# Nanobody variants against a HEAT repeat protein

An arginine stands on one helix of the target, a HEAT repeat domain-containing protein from Neisseriaceae, between a largely hydrophobic patch and a run of acidic residues. The nanobody variants below all address this site. Structures and outcomes alike come from computational prediction, not from measurement.

Target: MLNKAEIEEKIFSIDAEVCTHAILEMVFNADREEVDWVSDYLVKLSENTNPTVSGLALTCFGHLARLHGYMGDHRRVVALLEAFRNSPVSELRGRAEDALEDIEIFCSKPQTHCSEPTSGT

Starting nanobody: EVQLVESGGGVVQPGRSLRLSCAASGFSLSTRYTSWVRQAPGKGLEWIGDIFRDGFTEYNPSLKSLVTISRDDSTNTLYLQMNSLRAEDTAIYYCAKAVRLSGLPYMLWGKGTLVTVSS

Computed backbone of the complex, before any changes:
Amino acid sequence: MLNKAEIEEKIFSIDAEVCTHAILEMVFNADREEVDWVSDYLVKLSENTNPTVSGLALTCFGHLARLHGYMGDHRRVVALLEAFRNSPVSELRGRAEDALEDIEIFCSKPQTHCSEPTSGT
Amino acid sequence: EVQLVESGGGVVQPGRSLRLSCAASGFSLSTRYTSWVRQAPGKGLEWIGDIFRDGFTEYNPSLKSLVTISRDDSTNTLYLQMNSLRAEDTAIYYCAKAVRLSGLPYMLWGKGTLVTVSS
Repeated sequence: MLNKAEIEEKIFSIDAEVCTHAILEMVFNADREEVDWVSDYLVKLSENTNPTVSGLALTCFGHLARLHGYMGDHRRVVALLEAFRNSPVSELRGRAEDALEDIEIFCSKPQTHCSEPTSGT
Repeated sequence: EVQLVESGGGVVQPGRSLRLSCAASGFSLSTRYTSWVRQAPGKGLEWIGDIFRDGFTEYNPSLKSLVTISRDDSTNTLYLQMNSLRAEDTAIYYCAKAVRLSGLPYMLWGKGTLVTVSS
């Protein structure tokens, strides 16, 4: 369970290193029930003028997909990522494309044991 | 045809450093992001970090100070540098890439390389 007040303080820091560390911490420590809350903040962070921060927000939709098989409202998130595929900033285009692929793999189709490697017994 | 092969694992003492390699064949590592992931005995998968097509890297916050990911496009090889190794870093380490084969999406995994941190 996330400490939401602490996270909200850090993810809007003007220090990009503080901000990006907090974004990643928020994403990796979220319970499934907190994913919508995290997703809403990632949408807001995608509008940040610093492409390091906004690019990380786009990538983190992919992390949510890998961790939970769910990254928020599908139509809203996919529309956002599709818009960034037309960004003039090449980093943002690439991160959007990668996140869309993660969503296709982990959220759109059922897969047998999709969250683990096939390890030998 | 397409595969990922990790190497460089072994037994190391705590506090030491180790560099793992992941050789890719049948596709280029520079076209999409690629990941390092590990699995400790009896535990689930833990994401270590990604390297993107443009060379940017992102890391799991709990591991950021301990690891560095790099890629050599001329040899199509991915690297994981690990420093200040601890017993809890004992795991099988995999490189992984999302692929589409025969129209079906799945995650391509290497065979893994075992790292044992033990005195």

Numbering runs sequentially along each chain, not by an antibody scheme; the target's arginine is R66. Each variant is compared with its parent, the best design so far.

## 1. S35D

Could S35D weaken the interaction with the target?

Prediction: Yes, it likely does. In CDR1, S35 hydrogen-bonds to target R66. Aspartate might seem a natural partner for arginine, but the variant cannot be placed reliably. Binder D50 already pairs with R66, so a second carboxylate may crowd or repel it.

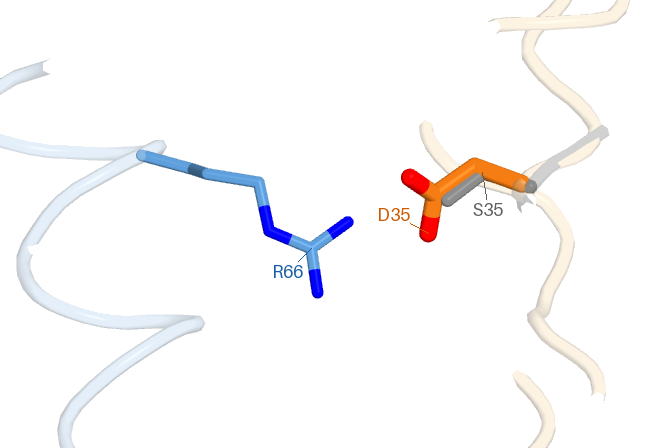
S35D overlaid on the parent's pose near target R66, with the old side chain gray, the new one orange and target residues blue. Throughout, dashed lines are the polar contacts of just the one model drawn; some don't hold up in repeat predictions, and the text doesn't count them.

## 2. R32W

Were the binder to carry R32W, how would it fare against the parent?

Prediction: Likely worse. R32 in CDR1 lies against target E101 and forms a salt bridge with it. Tryptophan offers bulk without that charge, which may be why its pose is uncertain.

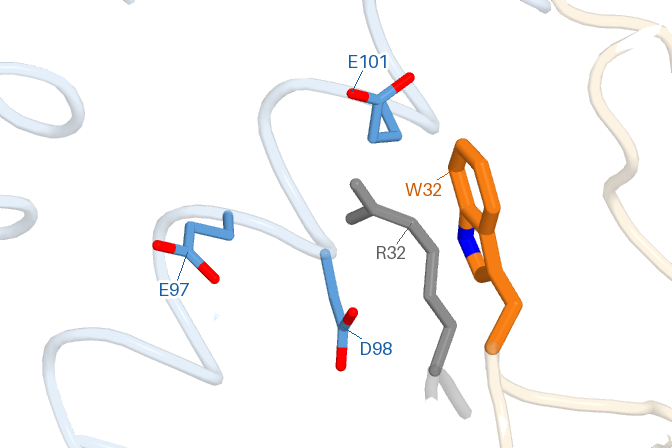
R32W with target E97, D98 and E101.

## 3. Y33F

Quick check on Y33F: gain, loss, or wash?

Prediction: Loss. Y33 in CDR1 contacts target R66, D98 and D102, hydrogen-bonding to the last. Phenylalanine lacks only the hydroxyl, yet no dependable pose emerges, suggesting that this bond matters.

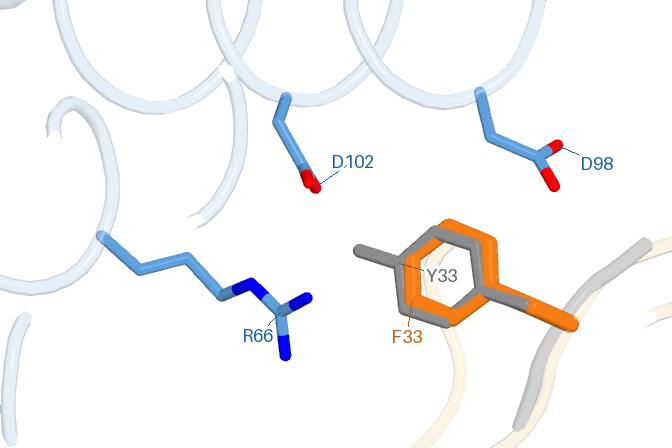
Y33F on the parent's pose, with target R66, D98 and D102.

## 4. Y33M

Could Y33M loosen the interaction?

Prediction: Yes, probably. Flexible methionine supplies neither tyrosine's ring nor its hydrogen bond to target D102. The binder's placement is unresolved, consistent with a polar site poorly served by a hydrophobic chain.

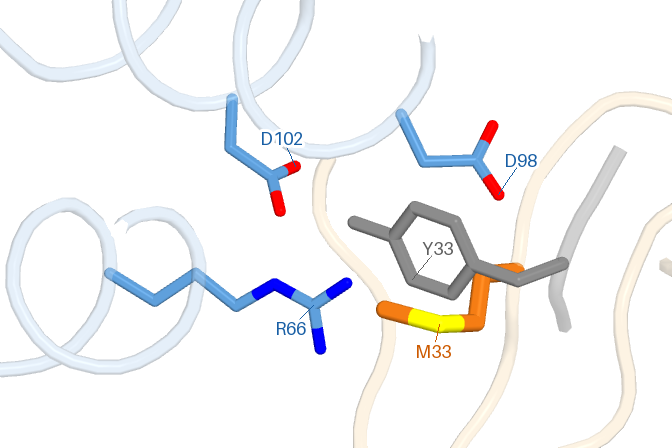
Y33M beside target R66, D98 and D102.

## 5. Y33E/Y59M

How would a binder carrying Y33E/Y59M compare with the parent?

Prediction: Likely worse, with no settled pose. Glutamate at position 33 could be repelled by target D98 and D102. Y59 in CDR2 only grazes target L24 in the parent, but the two mutations' effects cannot be separated.

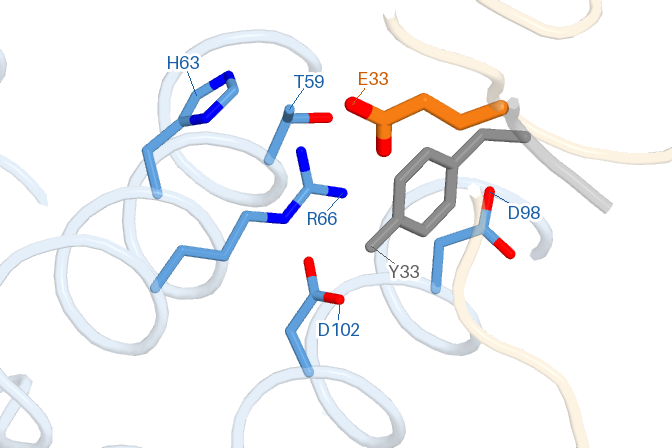
Y33E among target T59, H63, R66, D98 and D102.

## 6. G103K

Is G103K a gain, a loss, or a wash?

Prediction: Loss. G103 in CDR3 makes no consistent target contact, and the lysine variant has no trustworthy pose, so contacts do not explain the result.

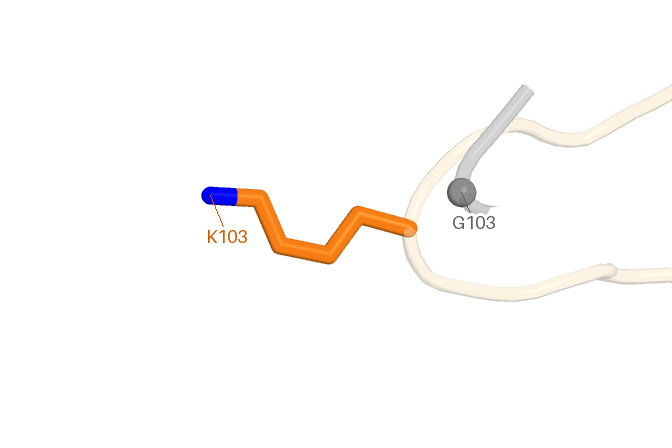
G103K on the parent's pose, with no target residue near enough to draw.

## 7. R53E

Might R53E weaken the interaction?

Prediction: Yes, that is likely. R53 in CDR2 forms salt bridges with target E97 and D98. Reversing its charge presumably turns attraction into repulsion, and the modelled complex becomes uncertain.

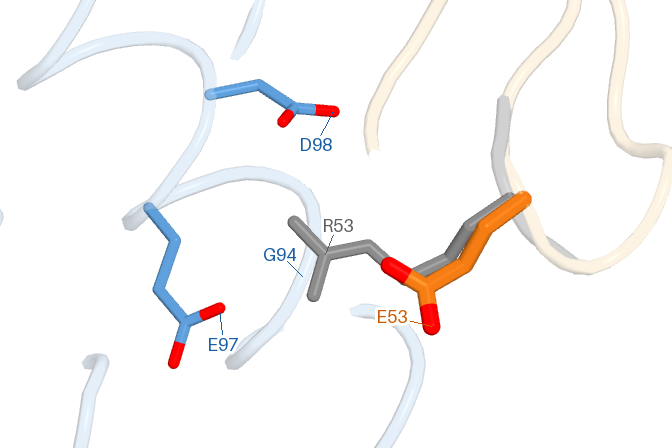
R53E on the parent's pose, with target G94, E97 and D98.

## 8. G103V

With G103V, how would the binder fare?

Prediction: Likely worse than the parent. Again there is no steady contact to lose, and no clear pose results. Since both lysine and valine fall short, CDR3 may need glycine's small size or backbone freedom here.

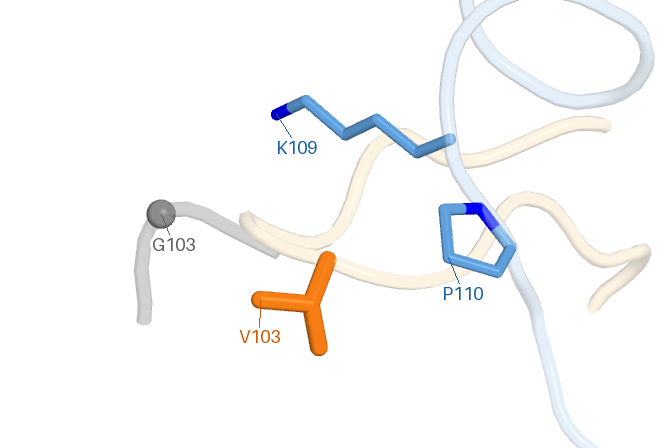
G103V on the parent's pose, near target K109 and P110.

## 9. S35G

Quick check on S35G: gain, loss, or wash?

Prediction: Loss. Glycine removes the hydroxyl available to target R66, and the binder's position is left in doubt. Together with S35D, this suggests a preference for a small, neutral hydrogen-bonding side chain. The starting design is still the parent.

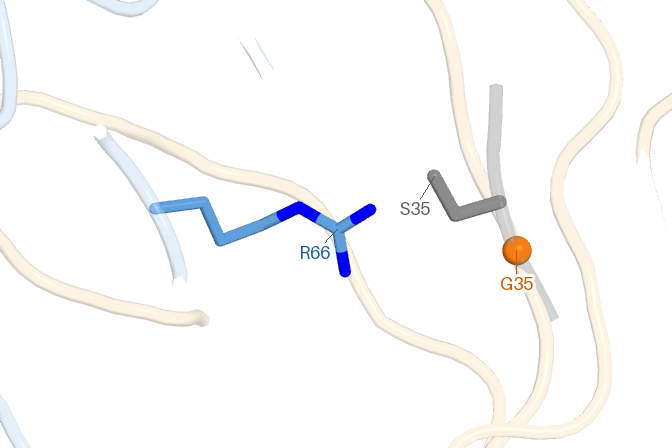
S35G beside target R66.

## 10. E58Y

Could E58Y weaken the interaction with the target?

Prediction: Unlikely; it should strengthen it greatly. E58 in CDR2 touches target L56 and forms a salt bridge with R95. Tyrosine gives up that bridge and rests against both L56 and T59, so a ring seems to suit this less polar patch.

The surroundings adjust too. Binder W47 trades target F28 and H63 for R66, binder N60 reaches F28, and binder Y33 loses its packing against R66. E58Y is carried forward.

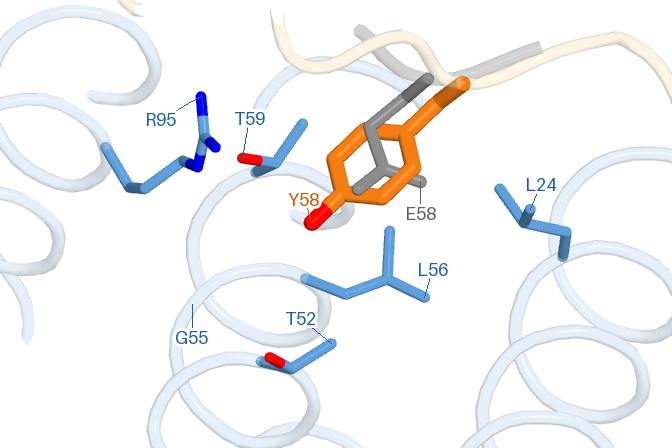
E58Y with target residues including L24, L56, T59 and R95.

## 11. D54Y

Were the binder to carry D54Y, how would it compare with its new parent?

Prediction: Likely far worse. D54 in CDR2 forms a salt bridge with target R95, whereas tyrosine finds no lasting partner. Binder Y33 regains target R66, but binder Y58 loses target T59, and framework Y94 and W109 lose target P117. The bridge may help seat the whole binder.

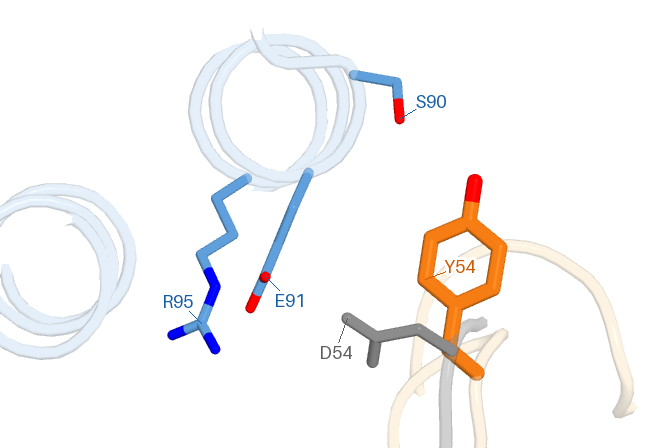
D54Y near target S90, E91 and R95.

## 12. D54L

And D54L: gain, loss, or wash?

Prediction: A large loss. Leucine cannot form the salt bridge to target R95 either, and no convincing pose appears. Two different uncharged replacements point to the carboxylate as the useful feature.

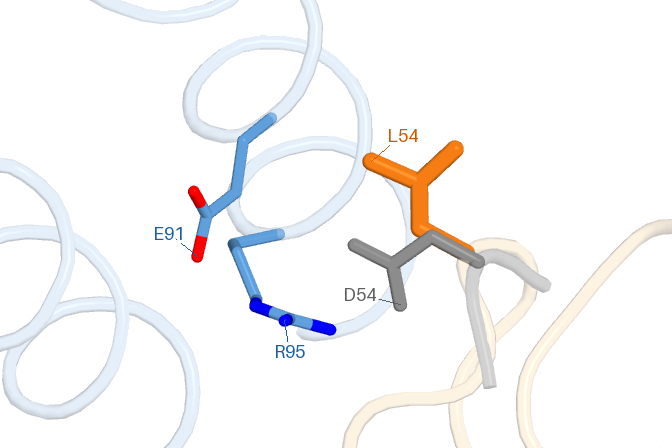
D54L on the parent's pose, with target E91 and R95.

## 13. F52L/L104K

Could F52L/L104K weaken the interaction?

Prediction: Unlikely; it should strengthen it. In CDR2, L52 keeps phenylalanine's contact with target R95 but not T59. In CDR3, L104 has no regular partner, and its replacement lies near target K109, a pairing of like charges that offers no obvious benefit.

Meanwhile, binder Y58 gains contact with target F28 and a hydrogen bond to H63, and binder Y33 returns to target R66. The smaller leucine may let these rings settle, though neither mutation is tested alone. Both pass into the new parent.

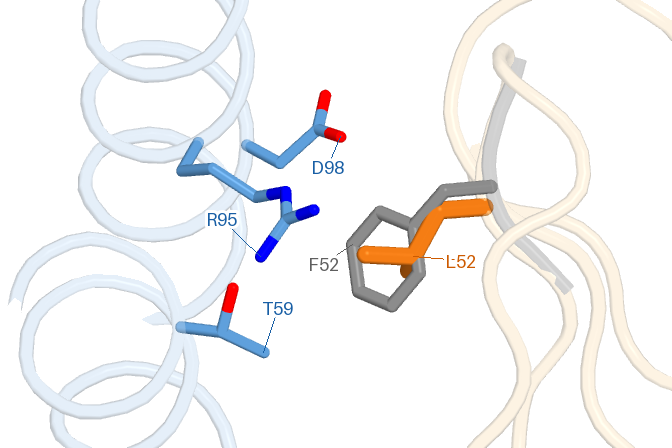
F52L with target T59, R95 and D98.

## 14. P105E/Y106R

How would the binder fare with P105E/Y106R?

Prediction: Likely far worse than the parent, with no reliable placement. In CDR3, P105 nestles against target E101, E104 and I105, while Y106 only brushes I105. Glutamate would bring acid toward acid and remove proline's backbone constraint, although Y106R may also contribute.

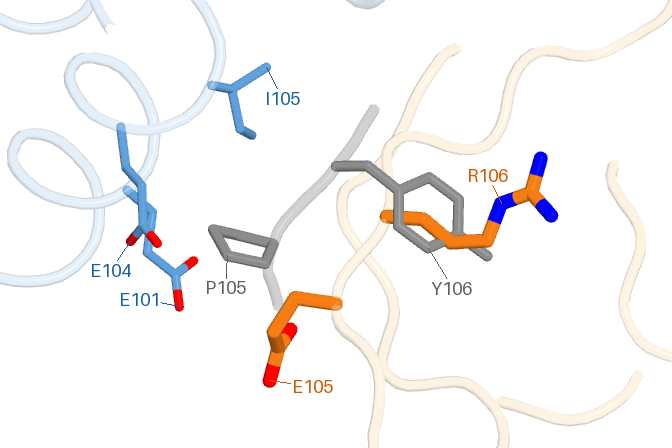
P105E/Y106R on the parent's pose, with target E101, E104 and I105.

## 15. R32S/D50Y

Quick check on R32S/D50Y: gain, loss, or wash?

Prediction: Loss. Two salt bridges disappear: R32 to target E101, and D50 in CDR2 to target R66. Serine makes no stable contact, while tyrosine meets target T59 and H63. The pose shifts, separating binder Y33 from target D102 and binder L45 from target P117. The new packing apparently cannot compensate, and either mutation could be responsible.

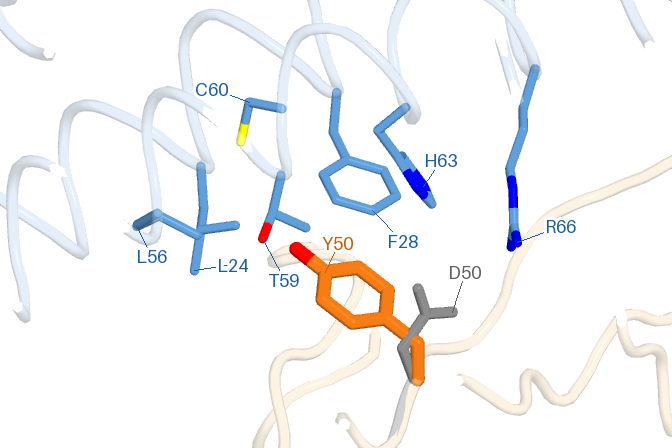
D50Y with target residues including T59, H63 and R66.

## 16. R100A

Could R100A weaken the interaction?

Prediction: Unlikely; it should stay similar. R100 in CDR3 forms salt bridges with target E101 and E104, whereas alanine scarcely reaches E101. These bridges seem dispensable, perhaps because water competes for the charges. The parent keeps R100.

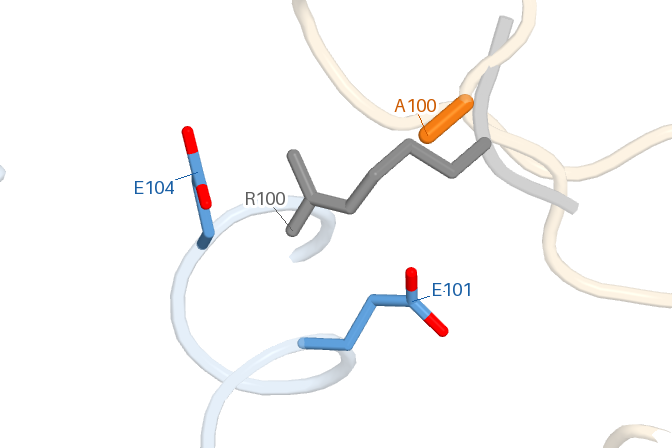
R100A beside target E101 and E104.

## 17. Y33H/P105K

Were the binder to carry Y33H/P105K, how would it fare?

Prediction: Likely far worse than the parent, with an undetermined pose. Histidine may be too short to reproduce Y33's hydrogen bond to target D102. Lysine complements target E101 and E104 in charge but lacks proline's compact, rigid shape. Neither mutation can be singled out.

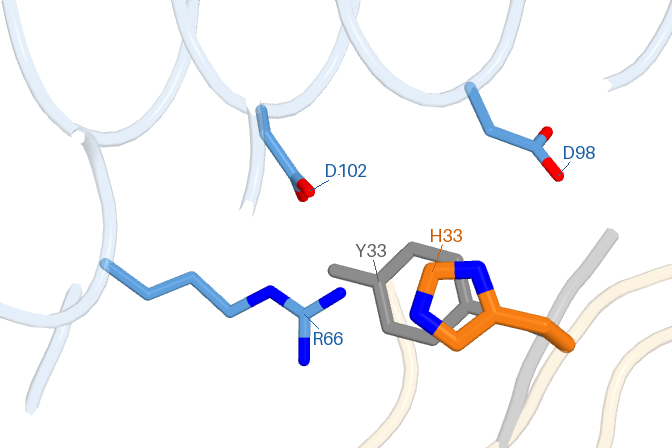
Y33H on the parent's pose, with target R66, D98 and D102.

## What the target wants from a binder

The best design in the series carries F52L/E58Y/L104K and is predicted to bind far better than the start, with a confidently modelled interface.

Its sequence: EVQLVESGGGVVQPGRSLRLSCAASGFSLSTRYTSWVRQAPGKGLEWIGDILRDGFTYYNPSLKSLVTISRDDSTNTLYLQMNSLRAEDTAIYYCAKAVRLSGKPYMLWGKGTLVTVSS

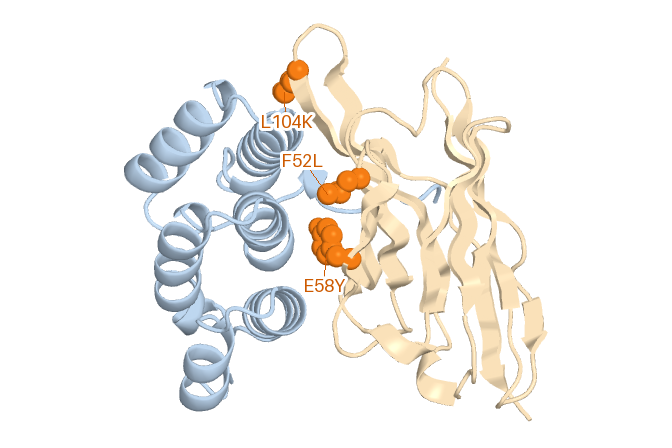
The whole final complex, with the target pale blue, the binder pale orange and the side chains of F52L/E58Y/L104K as orange spheres.

The predictions favor a polar cluster around target R66: a small hydroxyl at binder position 35, an acid at 50, and a tyrosine at 33 that also hydrogen-bonds to target D102. Beside it, they strongly favor tyrosine over glutamate at 58, where the final ring contacts target L24, F28, L56, T59 and H63, and the residue hydrogen-bonds to H63 and R66.

They also favor locally matched charges: arginines at binder 32 and 53 facing target E101 and D98, and aspartate at 54 facing target R95. Binder R100 appears optional. Framework P61 against target F28, CDR3 M107 against target F106, and framework L45, Y94 and W109 around target P117 add packing, though none is varied.

The changes to avoid, on these predictions, are replacing binder Y33, reversing the charge at 53, putting hydrophobic residues at 54 and enlarging G103. Keeping D50 and P105 and adopting L52 with K104 are favored more tentatively, since that evidence comes only from paired mutations.